The target is a DUF3310 domain-containing protein.

Target sequence: MSDKINPDHYKAGGIECIEAIKASMSADEFAGYLKGNVLKYNWRYKHKGGVEDLRKAQWYLSRLIDECEL

Starting antibody Fv, numbered sequentially along each chain: VH: QVQLVQSGAEVKKPGASVKVSCRASGYYVALHFMSWVRQAPGQGLEWMGWIMLVLEAIDYSQKLQGRVTMTTDTSTNTVYMELRTLQSDDTAVYYCARLPLYDSRTNEEWSKAVWGQGTTVTVSS VL: DVVMTQSPLSLPVTLGQPASISCRSSQSLVNSNGDTYLNWFQQGPGQSPRRLIYKVSDRDSGVPDRFSGSGSGTDFTLKISRVEAEDVGVYYCMQQFQSPFTFGGGTKVEIK

Folding the sequences together gives this model.
């Protein structure tokens, strides 16, 4: 029975997976998770990836910077 | 506010090289995809390539591969484009631009496109 | 390389009337995540280009709402609902789906 969680979060596409991940971690762990994804997608780009992997890497990089600027 | 200011016009002879600078204010160029686009007289826009220093991402158009080098100087927040072995058909206005790959993040500054004022390069004998 | 084809090459228009510019790509610009990487730029006489529209239909900040973009897959349209004198210039579509990024040939909008 999950109807006590605010339904408006699910209506707007729900709580994004990344926000659930953040909620399950310490701030340092979450920064590490973001940095790891930057490194992962940059590595994929360099090894046969394309523009999409760069988009993903930049997405995680921009989020990491946002988390550090609080 | 975000601004790109390019170096001044250049006149070159065939076979020479040109290096155009593009200095940014209001953001760090190393964190963004910085593109170079040129426009020959009376012609359309031609994408030349990009550099994003932090991700070590550099890509050049195939037409220019081997003749072009793009670099970033973090100490002056400046990107450079060097075009070697110039020919008369390299005569153009050269623009630097921040051209985002996508637009959808919590920091909207990452999604804004910005253009320099252009640098005229004339190659004549 | 993805070839971008614009039509018409020249578009004389009466002030206050609508204008429509077509852009066609040689392949789909739709990414696996469902986004479509097609942008529109405007270049006034003697000026640097500026972005008007990104991802087919999203207007940049400060761009008047008389500009709208539409389309899907390989066929795209930029519309100006009522042309004003400041709208003269050359309009370019551009794909950022895959490297190398490519522009259309341009459409010159001028007042007749």

All structures and binding effects described here come from computation, not measurement.

## Candidate 1: VH R105L

When introduced into the starting design, VH R105L is predicted to have little effect on binding. In CDR-H3, the arginine makes no persistent target contact. Leucine packs against target W59, but VH W110 loses its contact with target L61, so the gain and loss may cancel. The starting design remains the incumbent.

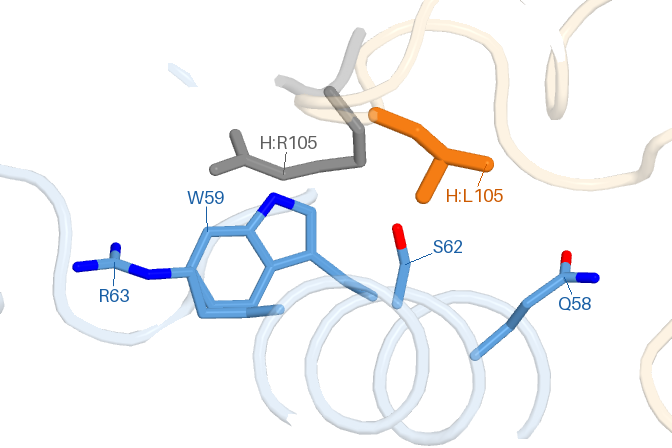
VH R105L near target Q58, W59, S62 and R63, with the old side chain gray, the new one orange and target residues blue. These views use one predicted model apiece and draw its polar contacts as dashes; the text follows the consensus of the predictions, so the two can differ.

## Candidate 2: VH L55T

Versus the incumbent, VH L55T is predicted to bind far worse. L55, in CDR-H2, packs against target N42 and A57 and hydrogen-bonds to N42 through the backbone. Threonine is shorter and more polar, and may leave this site underfilled. The variant cannot be placed reliably on the target and is discarded.

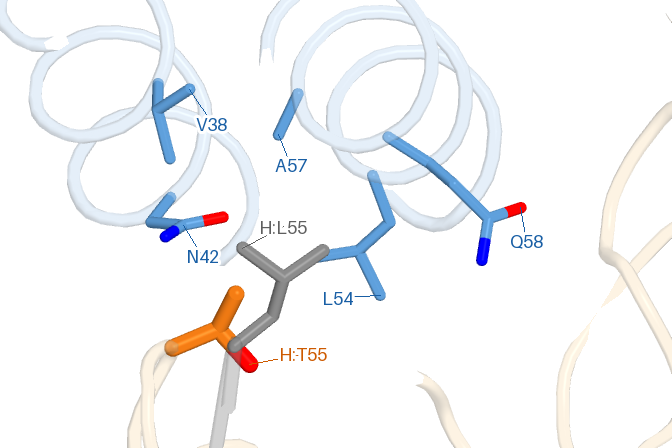
VH L55T with target V38, N42, L54, A57 and Q58.

## Candidate 3: VH H32T and L55W

Against the incumbent, VH H32T with VH L55W likely loses on binding by a wide margin. H32, in CDR-H1, only grazes target Q58, whereas L55 sits against target N42 and A57. Tryptophan may be too bulky there, but the binding mode is uncertain and the two changes cannot be separated. Neither is kept.

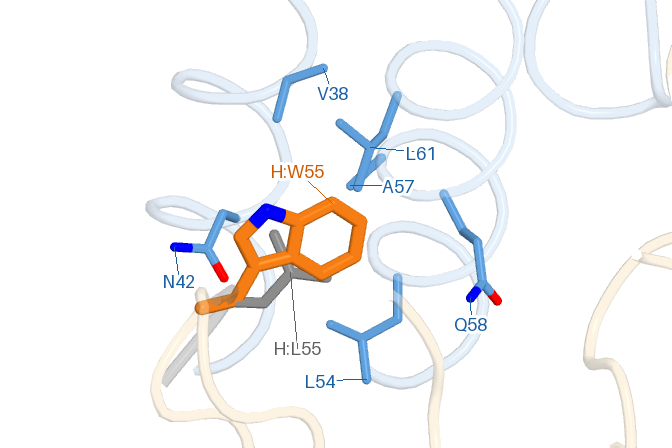
VH L55W with target V38, N42, L54, A57, Q58 and L61.

## Candidate 4: VH L55I

The VH L55I mutant should bind the target less avidly than the incumbent. Isoleucine matches leucine in size and hydrophobicity but branches closer to the backbone. No dependable pose emerges, which suggests that the fit against target N42 and A57 depends on shape as well as nonpolar character. Leucine stays.

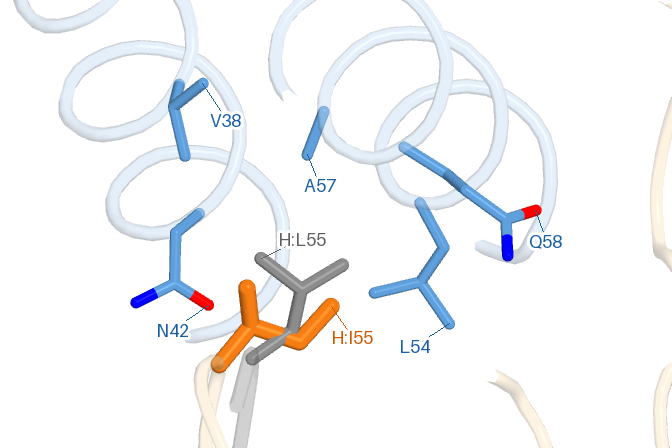
VH L55I with target V38, N42, L54, A57 and Q58.

## Candidate 5: VH L31I and D103Y

VH L31I with VH D103Y is probably a better binder. In CDR-H1, L31 packs on target I65; isoleucine keeps that contact, reaches target L61 and adds a backbone hydrogen bond to target Q58. In CDR-H3, D103 has no lasting contact, and tyrosine only brushes target D3.

Hydrogen bonds also appear from VH R105 and T106 to target D3 and from VL F97 to target R55, while VH W110 leaves target L61. Better nonpolar packing and the removal of an acid near D3 could both contribute, but neither change is tested alone. The pair becomes the incumbent.

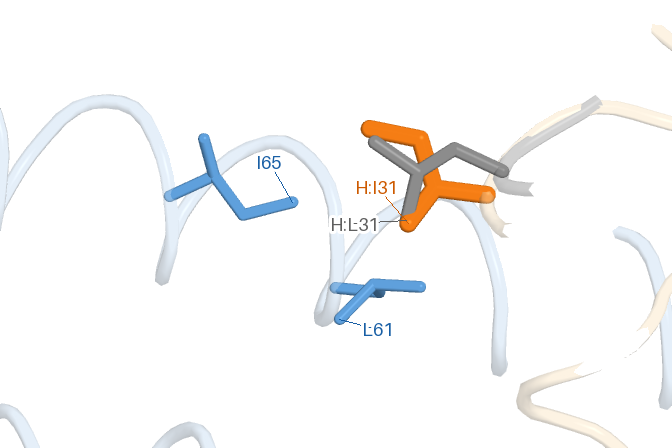
VH L31I with target L61 and I65.

## Candidate 6: VL Q96T

When introduced into this binder, VL Q96T is predicted to improve binding. Both glutamine and threonine at this CDR-L3 position make a backbone hydrogen bond to target R55. The only addition is elsewhere, where VH L55 now packs on target Q58, so the contacts do not readily explain the gain. The change is carried forward into a new incumbent.

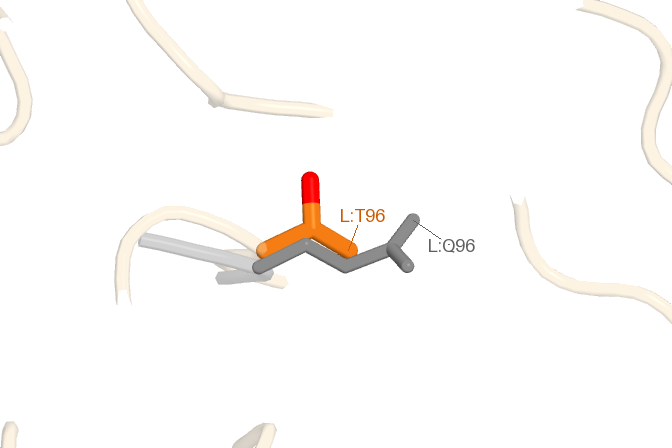
VL Q96T, with no target residue near enough to be drawn.

## Candidate 7: VH R105P

Versus the incumbent, VH R105P is expected to bind worse. R105 now makes a backbone hydrogen bond to target D3, which proline does not keep. VH S104 and T106 also lose hydrogen bonds to D3, and VH I31 leaves target L61.

New contacts, from VH N107 and W110 to target D66 and from VH A57 to target Y45, apparently do not compensate. Proline restricts the backbone and lacks an amide hydrogen, so it may distort this stretch of CDR-H3. The change is rejected.

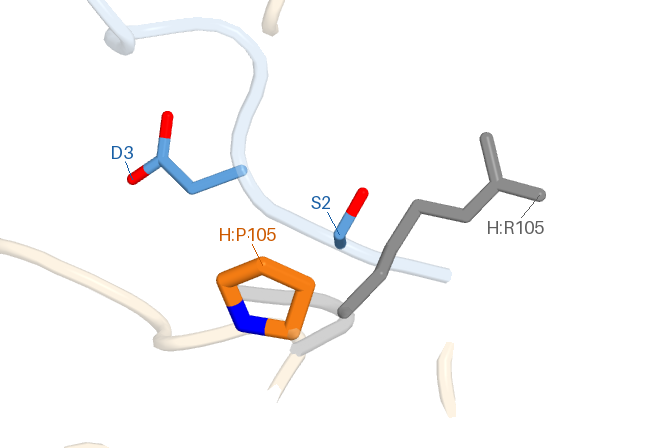
VH R105P with target S2 and D3.

## Candidate 8: VL N31D

Against the incumbent, VL N31D likely ties on binding. In CDR-L1, asparagine hydrogen-bonds to target E52, whereas aspartate places a like charge beside it. The neighboring VL S32 gains hydrogen bonds to E52, perhaps offsetting the repulsion, and VH I31 loses its packing on target L61. The incumbent is unchanged.

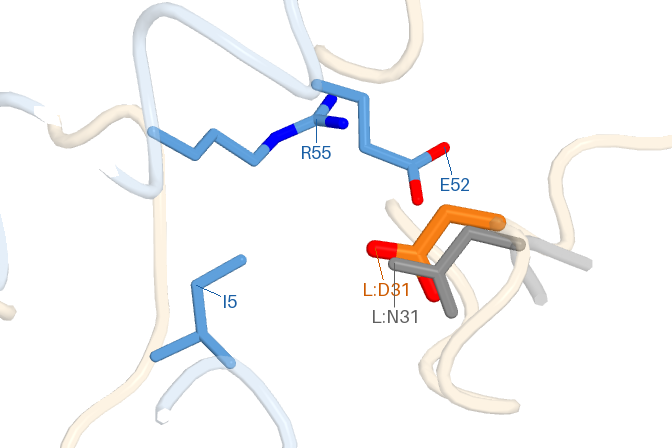
VL N31D with target I5, E52 and R55.

## Candidate 9: VH L55S and VL N33Q

The double mutant VH L55S, VL N33Q should bind far less avidly than the incumbent. VH L55 packs on target N42, A57 and Q58, while VL N33, in CDR-L1, packs on target K4 and hydrogen-bonds to its backbone. The variant has no trustworthy pose. Serine underfilling the leucine site would fit the earlier results, although the longer glutamine may share the blame. Both changes are dropped.

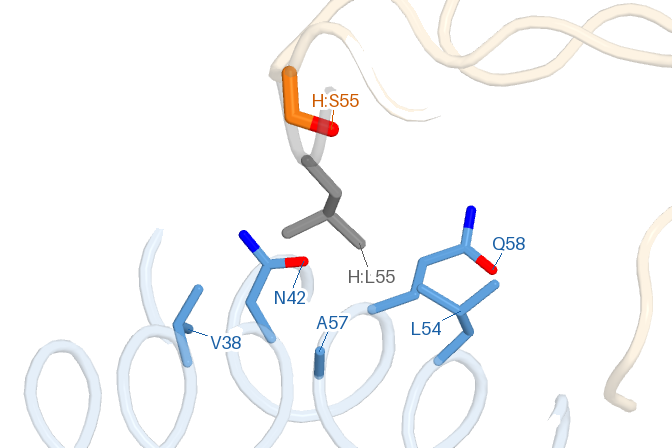
VH L55S, overlaid on the earlier design's pose, with target V38, N42, L54, A57 and Q58.

## Candidate 10: VH L101W and VL N33I

VH L101W with VL N33I is probably a much worse binder. L101, in CDR-H3, packs on target V51, L54 and R55, with a backbone hydrogen bond to R55. Tryptophan keeps only the R55 packing and gains a hydrogen bond to target Q58. VL I33 still touches target K4 but cannot reproduce asparagine's hydrogen bond.

Contacts from VH W50, Y102 and S104 to target L54, R55 and D3, respectively, also disappear. An oversized ring may disturb the nonpolar patch, but its share of the loss is unresolved. Neither change is retained.

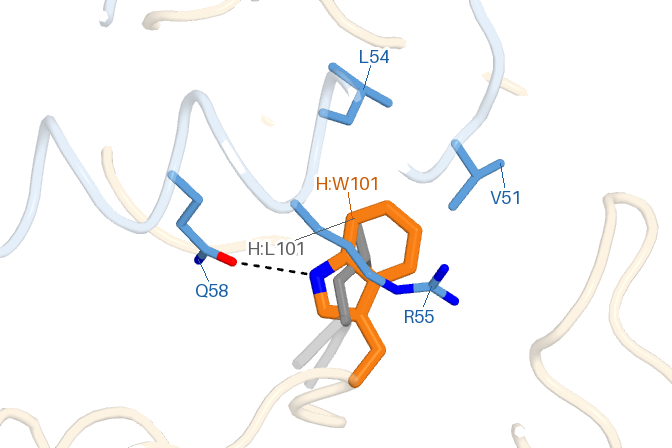
VH L101W with target V51, L54, R55 and Q58.

## Candidate 11: VH Y102E

When introduced into this binder, VH Y102E is predicted to impair binding. The CDR-H3 tyrosine lies against target I5, R55, Q58 and W59 and hydrogen-bonds to target S62. Glutamate keeps only I5 and R55 and brings a negative charge close to target D3.

VH I31, L55 and R105 also lose contacts, although VH A57 gains one with target Y45. Reduced packing and charge repulsion are plausible causes. Tyrosine stays.

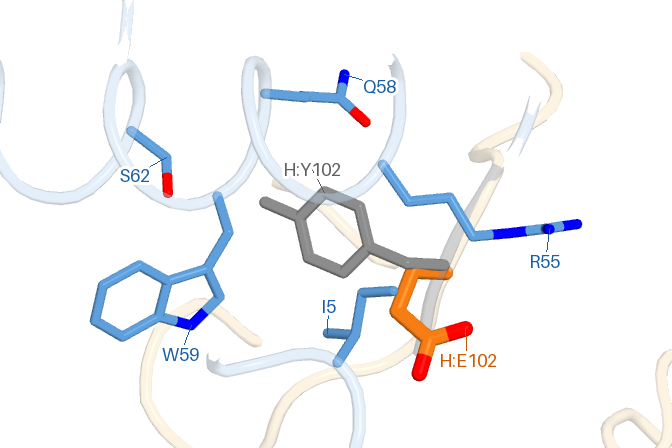
VH Y102E with target I5, R55, Q58, W59 and S62.

## Candidate 12: VH Y102W

Versus the incumbent, VH Y102W is predicted to bind about equally well. Tryptophan preserves tyrosine's packing, also packs on target S62, and hydrogen-bonds to target Q58 instead of S62. VH L101 loses contact with target L54. Taken with the glutamate result, this suggests that a broad aromatic surface matters more than the particular hydrogen bond. The incumbent stands.

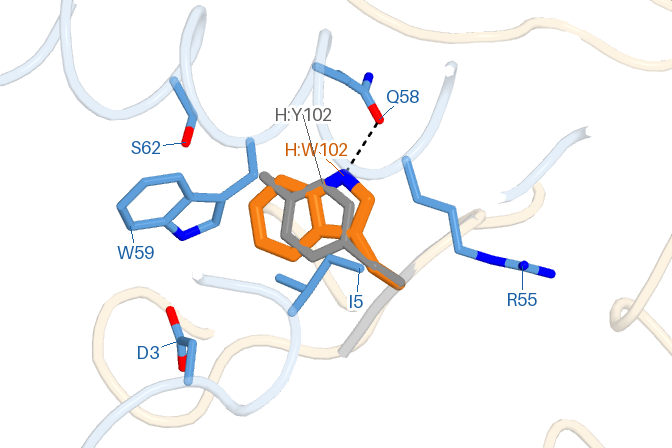
VH Y102W with target D3, I5, R55, Q58, W59 and S62.

## Candidate 13: VH V54P and VL T96I

Against the incumbent, VH V54P with VL T96I likely loses on binding. V54, in CDR-H2, packs on target L61, a contact that proline gives up. VL I96 keeps the backbone hydrogen bond to target R55.

VH I31 loses its contacts with target Q58 and L61, and VH L55 leaves Q58. These losses cluster near the proline and suggest a reshaped loop, though the VL change is not excluded. The pair is discarded.

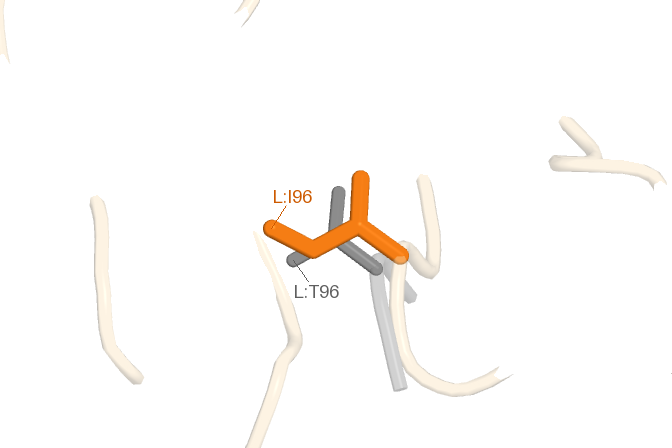
VL T96I, with no target residue within drawing range.

## Candidate 14: VH R105Y

The VH R105Y mutant should bind the target much as the incumbent does. In place of arginine's backbone hydrogen bond to target D3, tyrosine packs on target Q58, W59 and S62 and hydrogen-bonds to Q58. As with leucine here, extra packing brings no predicted benefit. The proline penalty may therefore reflect loop geometry more than this one bond. Arginine is kept.

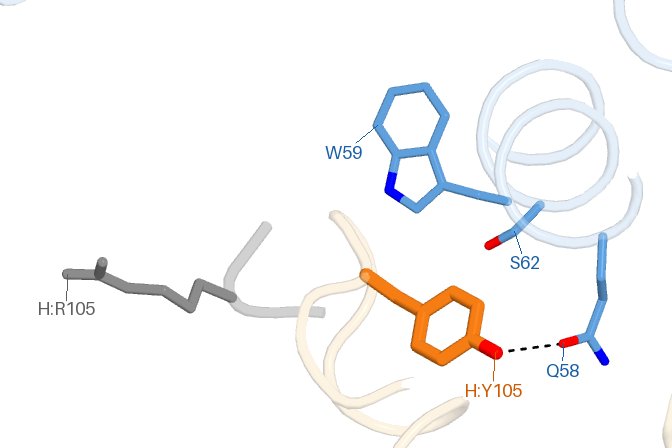
VH R105Y, with the old binder overlaid on the new pose, beside target Q58, W59 and S62.

## Candidate 15: VH S104D and VL Y37L

VH S104D with VL Y37L is probably a far weaker binder. In CDR-H3, serine hydrogen-bonds to target D3; aspartate bonds to target W59 instead, and VH R105 and T106 lose their backbone bonds to D3. In CDR-L1, tyrosine packs on target R55, which leucine hardly reaches.

VH L55 also leaves target Q58, while VL N31 and S32 gain contacts with target E52. Repulsion from D3 and lost aromatic packing on R55 could each be responsible. Neither change is adopted.

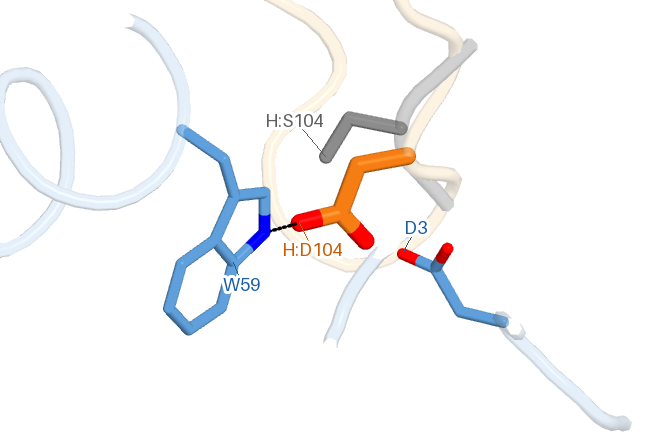
VH S104D with target D3 and W59.

## Final design and target preferences

The best design carries VH L31I, VH D103Y and VL Q96T. It is predicted to bind far better than the starting design, with moderate confidence in the modelled interface.

Final sequence: VH: QVQLVQSGAEVKKPGASVKVSCRASGYYVAIHFMSWVRQAPGQGLEWMGWIMLVLEAIDYSQKLQGRVTMTTDTSTNTVYMELRTLQSDDTAVYYCARLPLYYSRTNEEWSKAVWGQGTTVTVSS VL: DVVMTQSPLSLPVTLGQPASISCRSSQSLVNSNGDTYLNWFQQGPGQSPRRLIYKVSDRDSGVPDRFSGSGSGTDFTLKISRVEAEDVGVYYCMQTFQSPFTFGGGTKVEIK

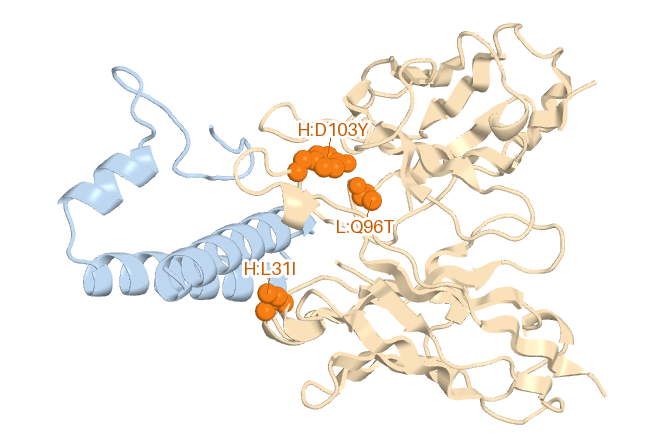
The final complex, with the target pale blue, the binder pale orange and side chains that differ from the start as orange spheres.

The predictions favor nonpolar side chains fitted to the target's helical surface. The clearest preference is leucine at VH 55, against target N42, A57 and Q58, where even isoleucine falls short. VH 102 favors tyrosine or tryptophan across target I5, R55, Q58 and W59. Evidence from paired changes supports VH I31 and V54 at target L61, VH L101 at target V51 and L54, and VL Y37 at target R55.

Among polar contacts, VH 104 to 106 engage target D3, VL N33 binds the backbone of target K4, and VL 96 and 97 make backbone bonds to target R55, with threonine favored over glutamine at VL 96. VH E56 forms a salt bridge with target K46, although its importance is untested.

The predictions argue against acidic residues near target D3, proline at VH 105 and possibly VH 54, and bulky replacements for the leucines at VH 55 and 101. Aspartate at VL 31 and leucine or tyrosine at VH 105 appear tolerated but offer no expected gain.